Engineer: The target is a nuclear transport factor 2 family protein from Oxalobacteraceae: MKIVFSFAVLTCSLLLSLHQPASAENTGVSEKQVGKIIGQFQDAIKNKDIAGFMGLFLREDVTWTAAYTDASVERYNASIKNTKEPLATRVQAGGSPRKFIESIAKNKAPQSEIFSNVRIDTDGDIAHVWFDYTFMVGTYKSAWGKESWQLVRTETGWKISAVTWSSEENPVQPDA

The starting binder is a nanobody: EVQLVESGGGLVQAGGSLRLSCVASGIDIGMKSLAWYRQPPGNERDWVATIRVFEKFEADSVKGRFTVSRDNAKNTLYLQMNSLEPEDTATYYCWDRFNDIWGQGTLVTVSS

Predicted starting complex, target first:
Amino acid sequence: MKIVFSFAVLTCSLLLSLHQPASAENTGVSEKQVGKIIGQFQDAIKNKDIAGFMGLFLREDVTWTAAYTDASVERYNASIKNTKEPLATRVQAGGSPRKFIESIAKNKAPQSEIFSNVRIDTDGDIAHVWFDYTFMVGTYKSAWGKESWQLVRTETGWKISAVTWSSEENPVQPDA
Amino acid sequence: EVQLVESGGGLVQAGGSLRLSCVASGIDIGMKSLAWYRQPPGNERDWVATIRVFEKFEADSVKGRFTVSRDNAKNTLYLQMNSLEPEDTATYYCWDRFNDIWGQGTLVTVSS
Repeated sequence: MKIVFSFAVLTCSLLLSLHQPASAENTGVSEKQVGKIIGQFQDAIKNKDIAGFMGLFLREDVTWTAAYTDASVERYNASIKNTKEPLATRVQAGGSPRKFIESIAKNKAPQSEIFSNVRIDTDGDIAHVWFDYTFMVGTYKSAWGKESWQLVRTETGWKISAVTWSSEENPVQPDA
Repeated sequence: EVQLVESGGGLVQAGGSLRLSCVASGIDIGMKSLAWYRQPPGNERDWVATIRVFEKFEADSVKGRFTVSRDNAKNTLYLQMNSLEPEDTATYYCWDRFNDIWGQGTLVTVSS
């Protein structure tokens, strides 16, 4: 008789918990969590932090793809016009987050990215981030463009699953 | 100002190896394109290899024998030359495409 009473109480408690919609509340929290990833990305570059940078990504081999502007490709190809060097193409997909941050860490020069006009779109399970970037070497604006991230929420937090960016190479070299 | 300084040339027997260095100053090579050219005696300057941000290329005549690379910490471009042939005899130059600046060159002589 006591066992049947305890079983009925557990059944009622389980039924009441099924009515809570979690997905609507996750959007605001998810935007803040993705916003933190954006800050950590910038900080890892500035601090040359390989482990901190790599921790932001789902895997080693996530999408890591540049699309150069027509103007940048055209200027490059004009400069090699009379050579046997293969022409530059618009898409470069041979990189990785690890190769990128290792290059940053090996370079003694201060390097950073400045983000602006950041947009975060999420349903709490996946996210898209869209922003303007400028890549800095010291005070020199080396390149700029648009950057796009795809993210997924995992059991250990949000992870970047793809990065694609456009790149305008600064046509003016830094002062000597 | 941008300066490029090549070194590592010399006399080597056919089948031997050399590594050329090009130390850059006034630019950060890590995010830029740099190239190796060579000028054989009595001939025009010819393209050997290029390193870009994400890609590298070697000329068909040296592919599989020469490898271009860089060390961003030393701001230095390298050319590893293996299985050298007498036809590889030339003055080797590094080139900064963006500034159109050449190094002074380093002579490689491959004896038969």

Where do they meet?

Analyst: All structures and binding effects here are computed, not measured. Numbering runs sequentially along each chain, without an antibody scheme. The binder's CDR2 and nearby framework lie against the target loop from Thr83 to Gly95. CDR1 reaches target Tyr76 and Asn107, while CDR3 meets the helix carrying Tyr76 and the stretch from Glu169 to Gln173.

Engineer: With that as the template, our best design so far, what do I27R and R97N do?

Analyst: They are expected to hurt. In CDR1, Arg27 gains contact with target Pro174. In CDR3, Asn97 still meets target Tyr76 and Ser79, but as a neutral residue it loses arginine's salt bridge to Glu169. That loss may contribute, though the edits are not separated.

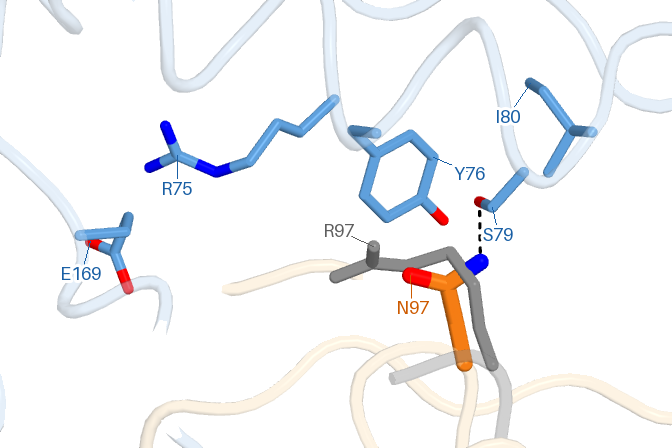
Binder edit R97N near target Tyr76, Ser79 and Glu169, with the old side chain gray, the new one orange and target residues blue. Here and below, any dashes link polar atoms that lie close in one sampled model; the description keeps to bonds found in a majority of the models.

Engineer: What about T50S, F57W and N99S?

Analyst: Binding is far less likely, by the model, which finds no reliable placement. In the template, binder Thr50 hydrogen-bonds to target Glu85, Phe57 rests on target Pro86, and Asn99 meets target Gln173. Disturbing any of these could be responsible.

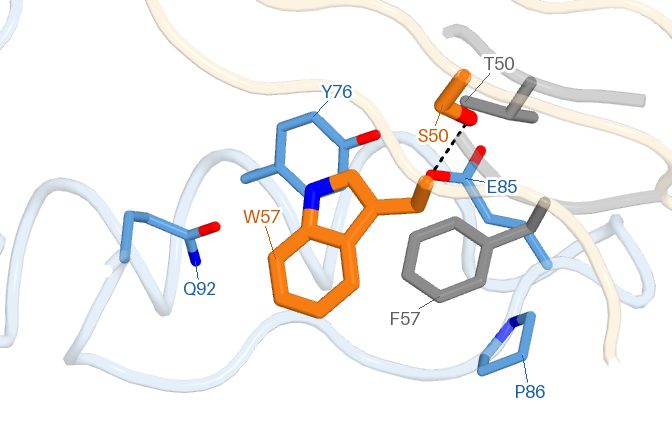
Binder edits T50S and F57W near target Glu85 and Pro86.

Engineer: And K32L with F98Y?

Analyst: The pair is expected to hurt badly, leaving the binding arrangement uncertain. Binder Lys32 has no stable partner, while Phe98 lies against target Pro171, Val172 and Gln173. Tyrosine's added hydroxyl might fit poorly there, but losing the lysine could also matter.

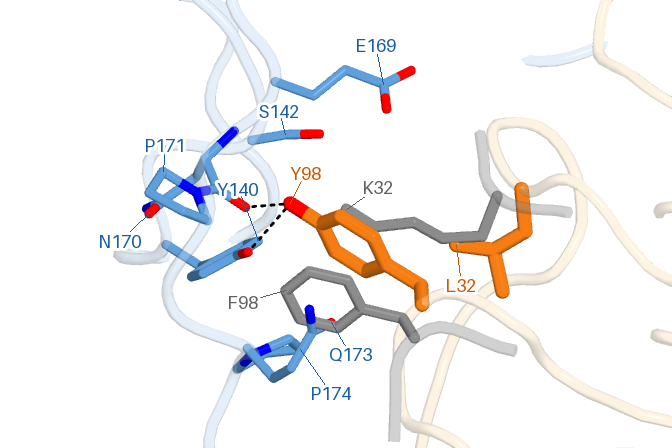
Binder edits F98Y and K32L with target Glu169, Pro171 and Gln173.

Engineer: Suppose F98Y comes with R52P instead.

Analyst: This design is also far less likely to bind, by the model, and has no dependable pose. In CDR2, Arg52 forms a salt bridge with target Glu85 and hydrogen-bonds to Tyr76 and the Pro86 backbone. Proline can do neither, although F98Y shares the suspicion.

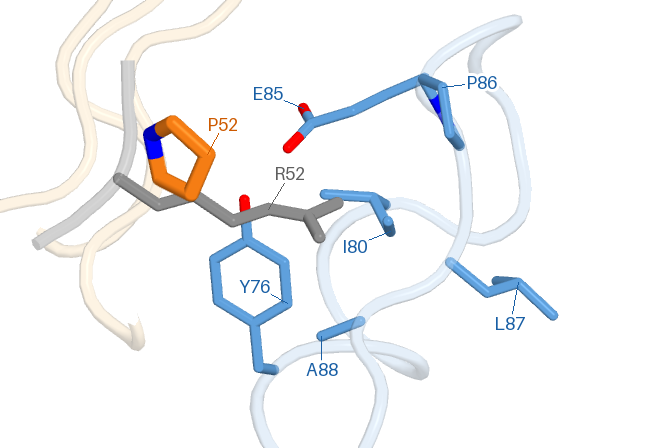
Binder edit R52P near target Tyr76, Glu85 and Pro86.

Engineer: How do M31F and F98L fare?

Analyst: They are expected to help, and this becomes the template. Where binder Met31 has no lasting contact, Phe31 settles against target Phe100, Ser103, Ile104 and Phe135, a largely hydrophobic patch that plausibly suits a ring. Binder Leu98 trades phenylalanine's packing for a backbone hydrogen bond to target Gln173, and binder Asp28 gains contact with target Val137. Neither edit can take sole credit.

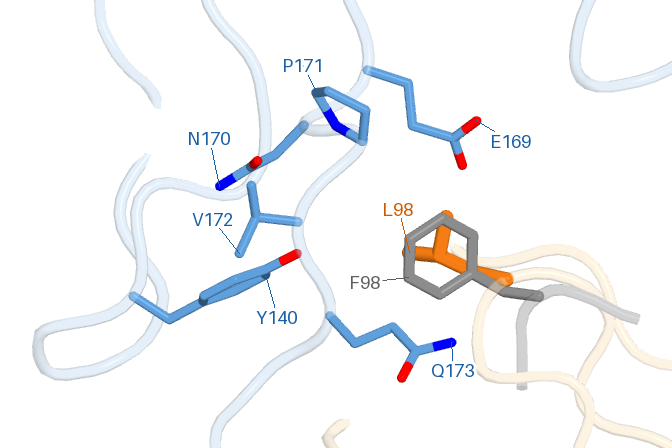
Binder edit F98L near target Pro171, Val172 and Gln173.

Engineer: From there, what about F31L, E55Q and F57I?

Analyst: The model makes binding far less likely and cannot place the binder with confidence. The edits remove the rings facing the target's Phe100 patch and Pro86. Binder Glu55 only grazes target Gln92, so the lost rings seem the likelier cause.

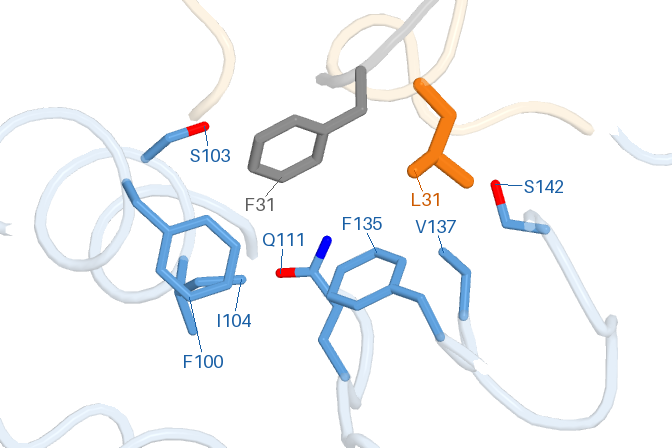
Binder edit F31L, laid onto the earlier design's pose, near target Phe100, Ile104 and Phe135.

Engineer: What happens with I27T and W95F?

Analyst: They are expected to hurt greatly. Binder Ile27 only brushes target Pro174, as Trp95 does target Ser79 and Ile80, and neither replacement holds a contact. Binder Arg97 also switches its salt bridge from target Glu169 to Glu85. Such light contacts hardly explain the drop; perhaps the tryptophan supports CDR3's shape.

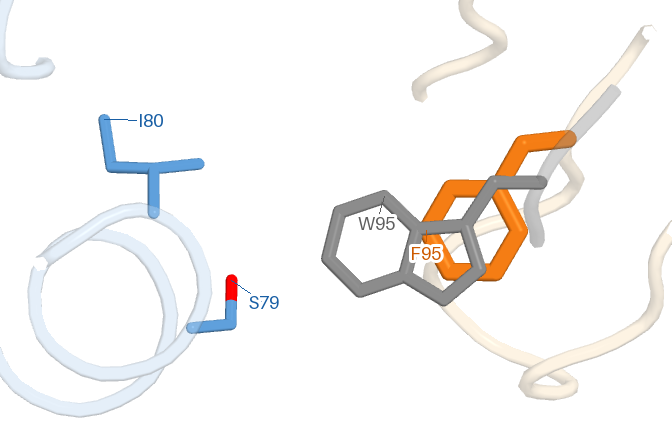
Binder edit W95F near target Ser79 and Ile80.

Engineer: And R97P with N99Y?

Analyst: That design is more likely to bind, by the model, and becomes the template. Binder Asn99 reaches only target Gln173, whereas Tyr99 lies along Pro171 to Pro174 and hydrogen-bonds to Tyr140 and the Asn170 backbone. Binder Pro97 stays against target Tyr76 but gives up the Glu169 salt bridge, and binder Ser33 loses its hydrogen bond to Tyr76. Aromatic rings pack well on prolines, which may outweigh those losses.

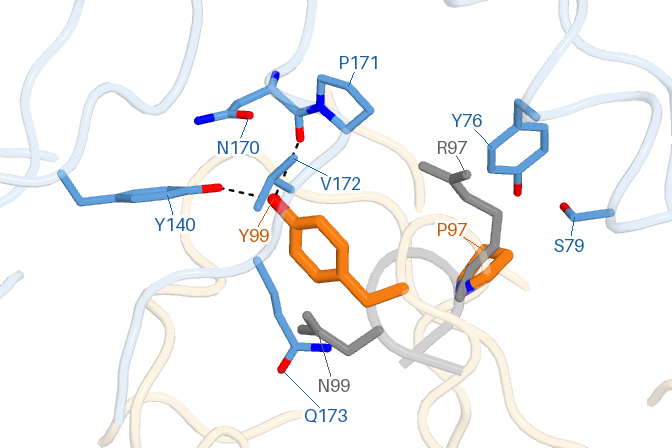
Binder edits N99Y and R97P with target Tyr76, Tyr140 and Asn170 to Gln173.

Engineer: What do F57I and Y99T do?

Analyst: They are expected to hurt severely. Binder Ile57 still meets target Pro86, but the small Thr99 retains only target Gln173, and binder Arg52 loses hold of target Tyr76. Uncovering the proline-rich stretch probably costs something, though F57I may too.

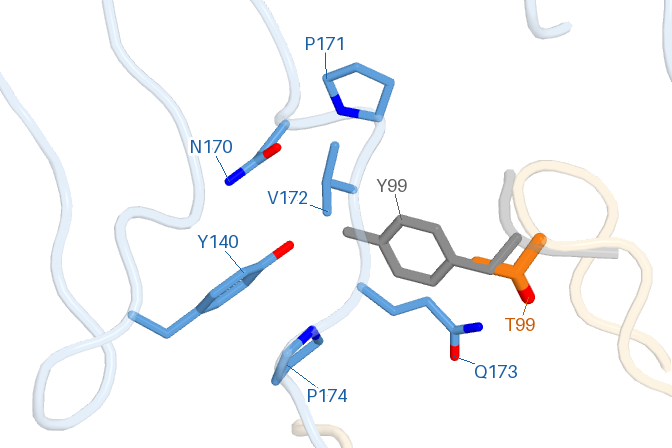
Binder edit Y99T near target Tyr140 and Asn170 to Pro174.

Engineer: How about G26K and F31I in CDR1?

Analyst: Binding becomes less likely, by the model. Binder Lys26 reaches target Ala176, but Ile31 keeps only Phe135 of the target's hydrophobic patch. A shorter, branched side chain apparently cannot span it as the ring does.

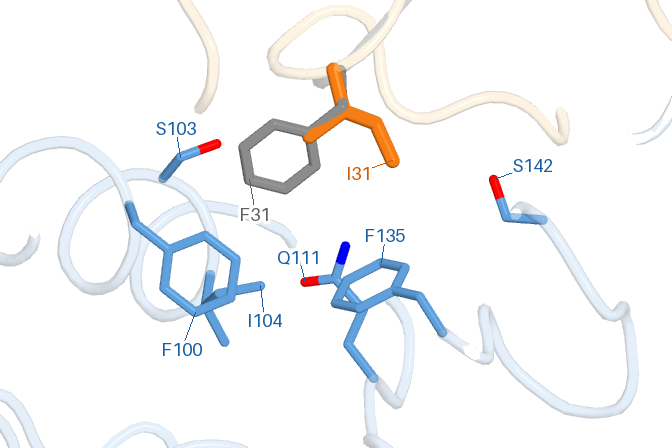
Binder edit F31I near target Phe100, Ile104 and Phe135.

Engineer: And P97R, L98F and Y99R in CDR3?

Analyst: Together they are expected to hurt. Restoring binder Arg97 and Phe98 recovers the salt bridge to target Glu169 and packing against Pro171. Binder Arg99 touches target Gln173 and Pro174 but lacks tyrosine's hydrogen bonds and broader coverage, which the recovered contacts seem unable to replace.

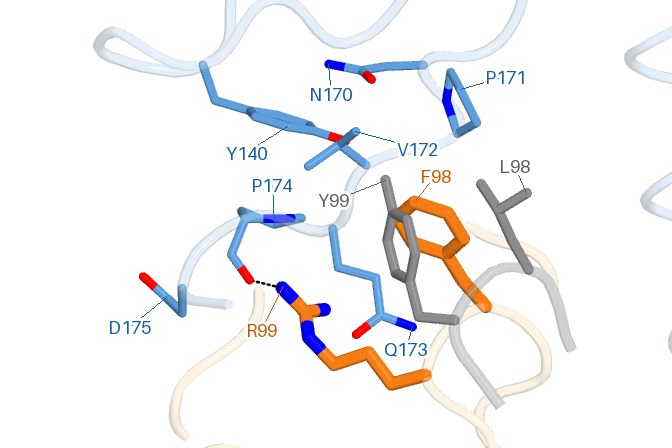
Binder edits Y99R and L98F near target Tyr140 and Pro171 to Pro174.

Engineer: What comes of D28S with E55R?

Analyst: Little change is expected, so the template stays. Binder Ser28 keeps aspartate's hydrogen bond to target Asn107, though not its contact with Val137. Binder residue 55 goes from skimming target Gln92 to having no regular partner, which may be why reversing its charge is tolerated.

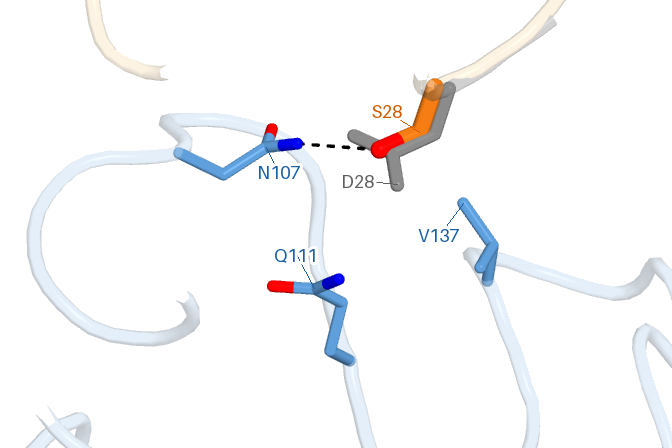
Binder edit D28S near target Asn107, Gln111 and Val137.

Engineer: And D28T with R52F?

Analyst: By the model, this design is less likely to bind. Binder Phe52 still lies against target Tyr76 and Ala88, but cannot supply arginine's salt bridge or hydrogen bonds. Binder Thr28 also loses the hydrogen bond to target Asn107. Packing alone seems insufficient at position 52, though both edits could contribute.

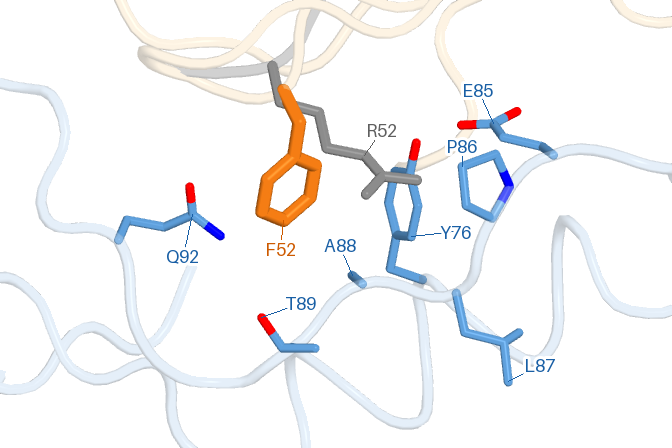
Binder edit R52F near target Tyr76, Glu85 and Ala88.

Engineer: What about R52G, P97W and Y99W?

Analyst: The combination is expected to hurt. Binder Trp97 meets target Arg75 and Tyr76, and Trp99 still covers target Pro171 to Pro174. Binder Gly52, with no side chain, loses the entire arginine network, which looks like the main cost.

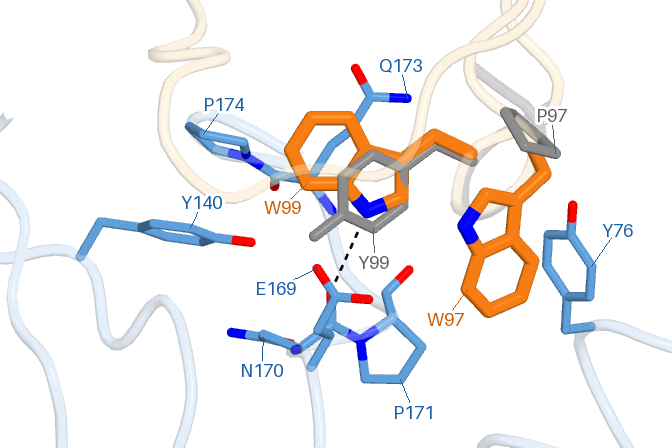
Binder edits Y99W and P97W with target Tyr76, Pro171 and Pro174.

Engineer: How do D28V, F54E and Y99F fare?

Analyst: They are expected to help, giving a new template. Binder Val28 rests against target Asn107 and Val137 without aspartate's hydrogen bond. In CDR2, Glu54 gives up phenylalanine's contacts with target Gln92, Gly95 and Trp165 but meets target Lys99, where opposite charges may be favorable, although no salt bridge appears. Binder Phe99 keeps the packing along target Pro171 to Pro174, suggesting that tyrosine's hydroxyl is dispensable. The gain belongs to the edits as a group.

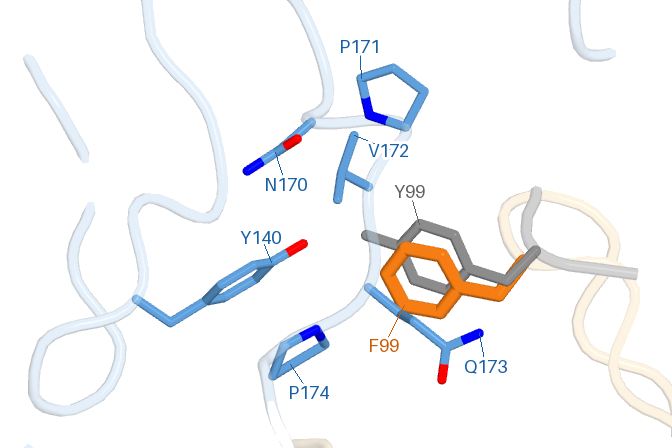
Binder edit Y99F near target Tyr140 and Pro171 to Pro174.

Engineer: And T50S with E55Q?

Analyst: The design is about as likely to bind, by the model, and the template stays. Binder Ser50 preserves threonine's hydrogen bond to target Glu85, and Gln55 touches target Ala93 as glutamate does. A hydroxyl appears sufficient at position 50.

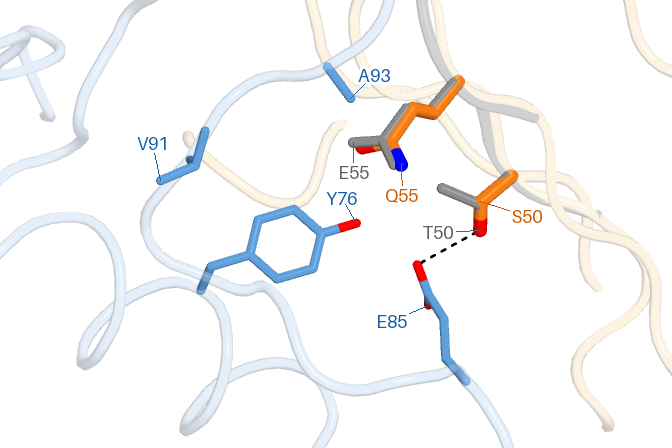
Binder edits T50S and E55Q with target Glu85 and Ala93.

Engineer: Which design is best overall?

Analyst: The one carrying D28V, M31F, F54E, R97P, F98L and N99F. By the model, it is far more likely to bind than the starting nanobody, and its interface is predicted with confidence.

Its sequence is: EVQLVESGGGLVQAGGSLRLSCVASGIVIGFKSLAWYRQPPGNERDWVATIRVEEKFEADSVKGRFTVSRDNAKNTLYLQMNSLEPEDTATYYCWDPLFDIWGQGTLVTVSS

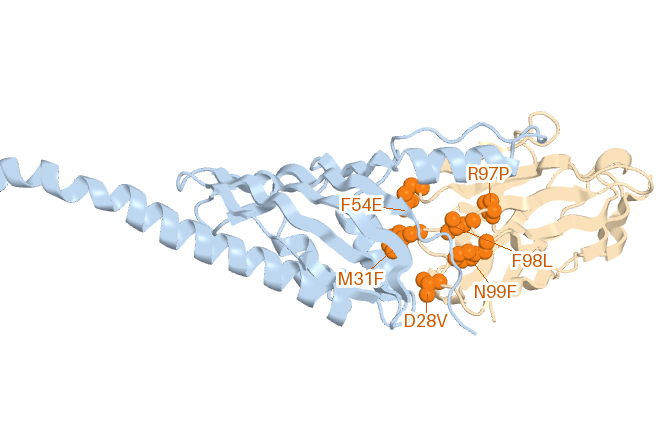
The whole final complex, with the target pale blue, the binder pale orange and side chains that differ from the start as orange spheres.

Engineer: So what does this target want from a binder?

Analyst: The predictions favor two aromatic anchors and a polar network. Phenylalanine at binder position 31 spans target Phe100, Ile104 and Phe135, while phenylalanine or tyrosine at position 99 covers target Pro171 to Pro174. Arginine at position 52 ties together target Tyr76, Glu85 and the neighboring backbone, with a hydroxyl at position 50 also reaching Glu85.

Binder position 55 tolerates different charges, and Val28, Glu54, Pro97 and Leu98 fit well in combination. The predictions argue against aliphatic replacements at 31, small or charged residues at 99, and any of the Arg52 substitutions seen here. They also favor keeping binder Ile27, Phe57 and Trp95 and avoiding tyrosine at 98. Because every design combines edits, each single-position preference remains an inference.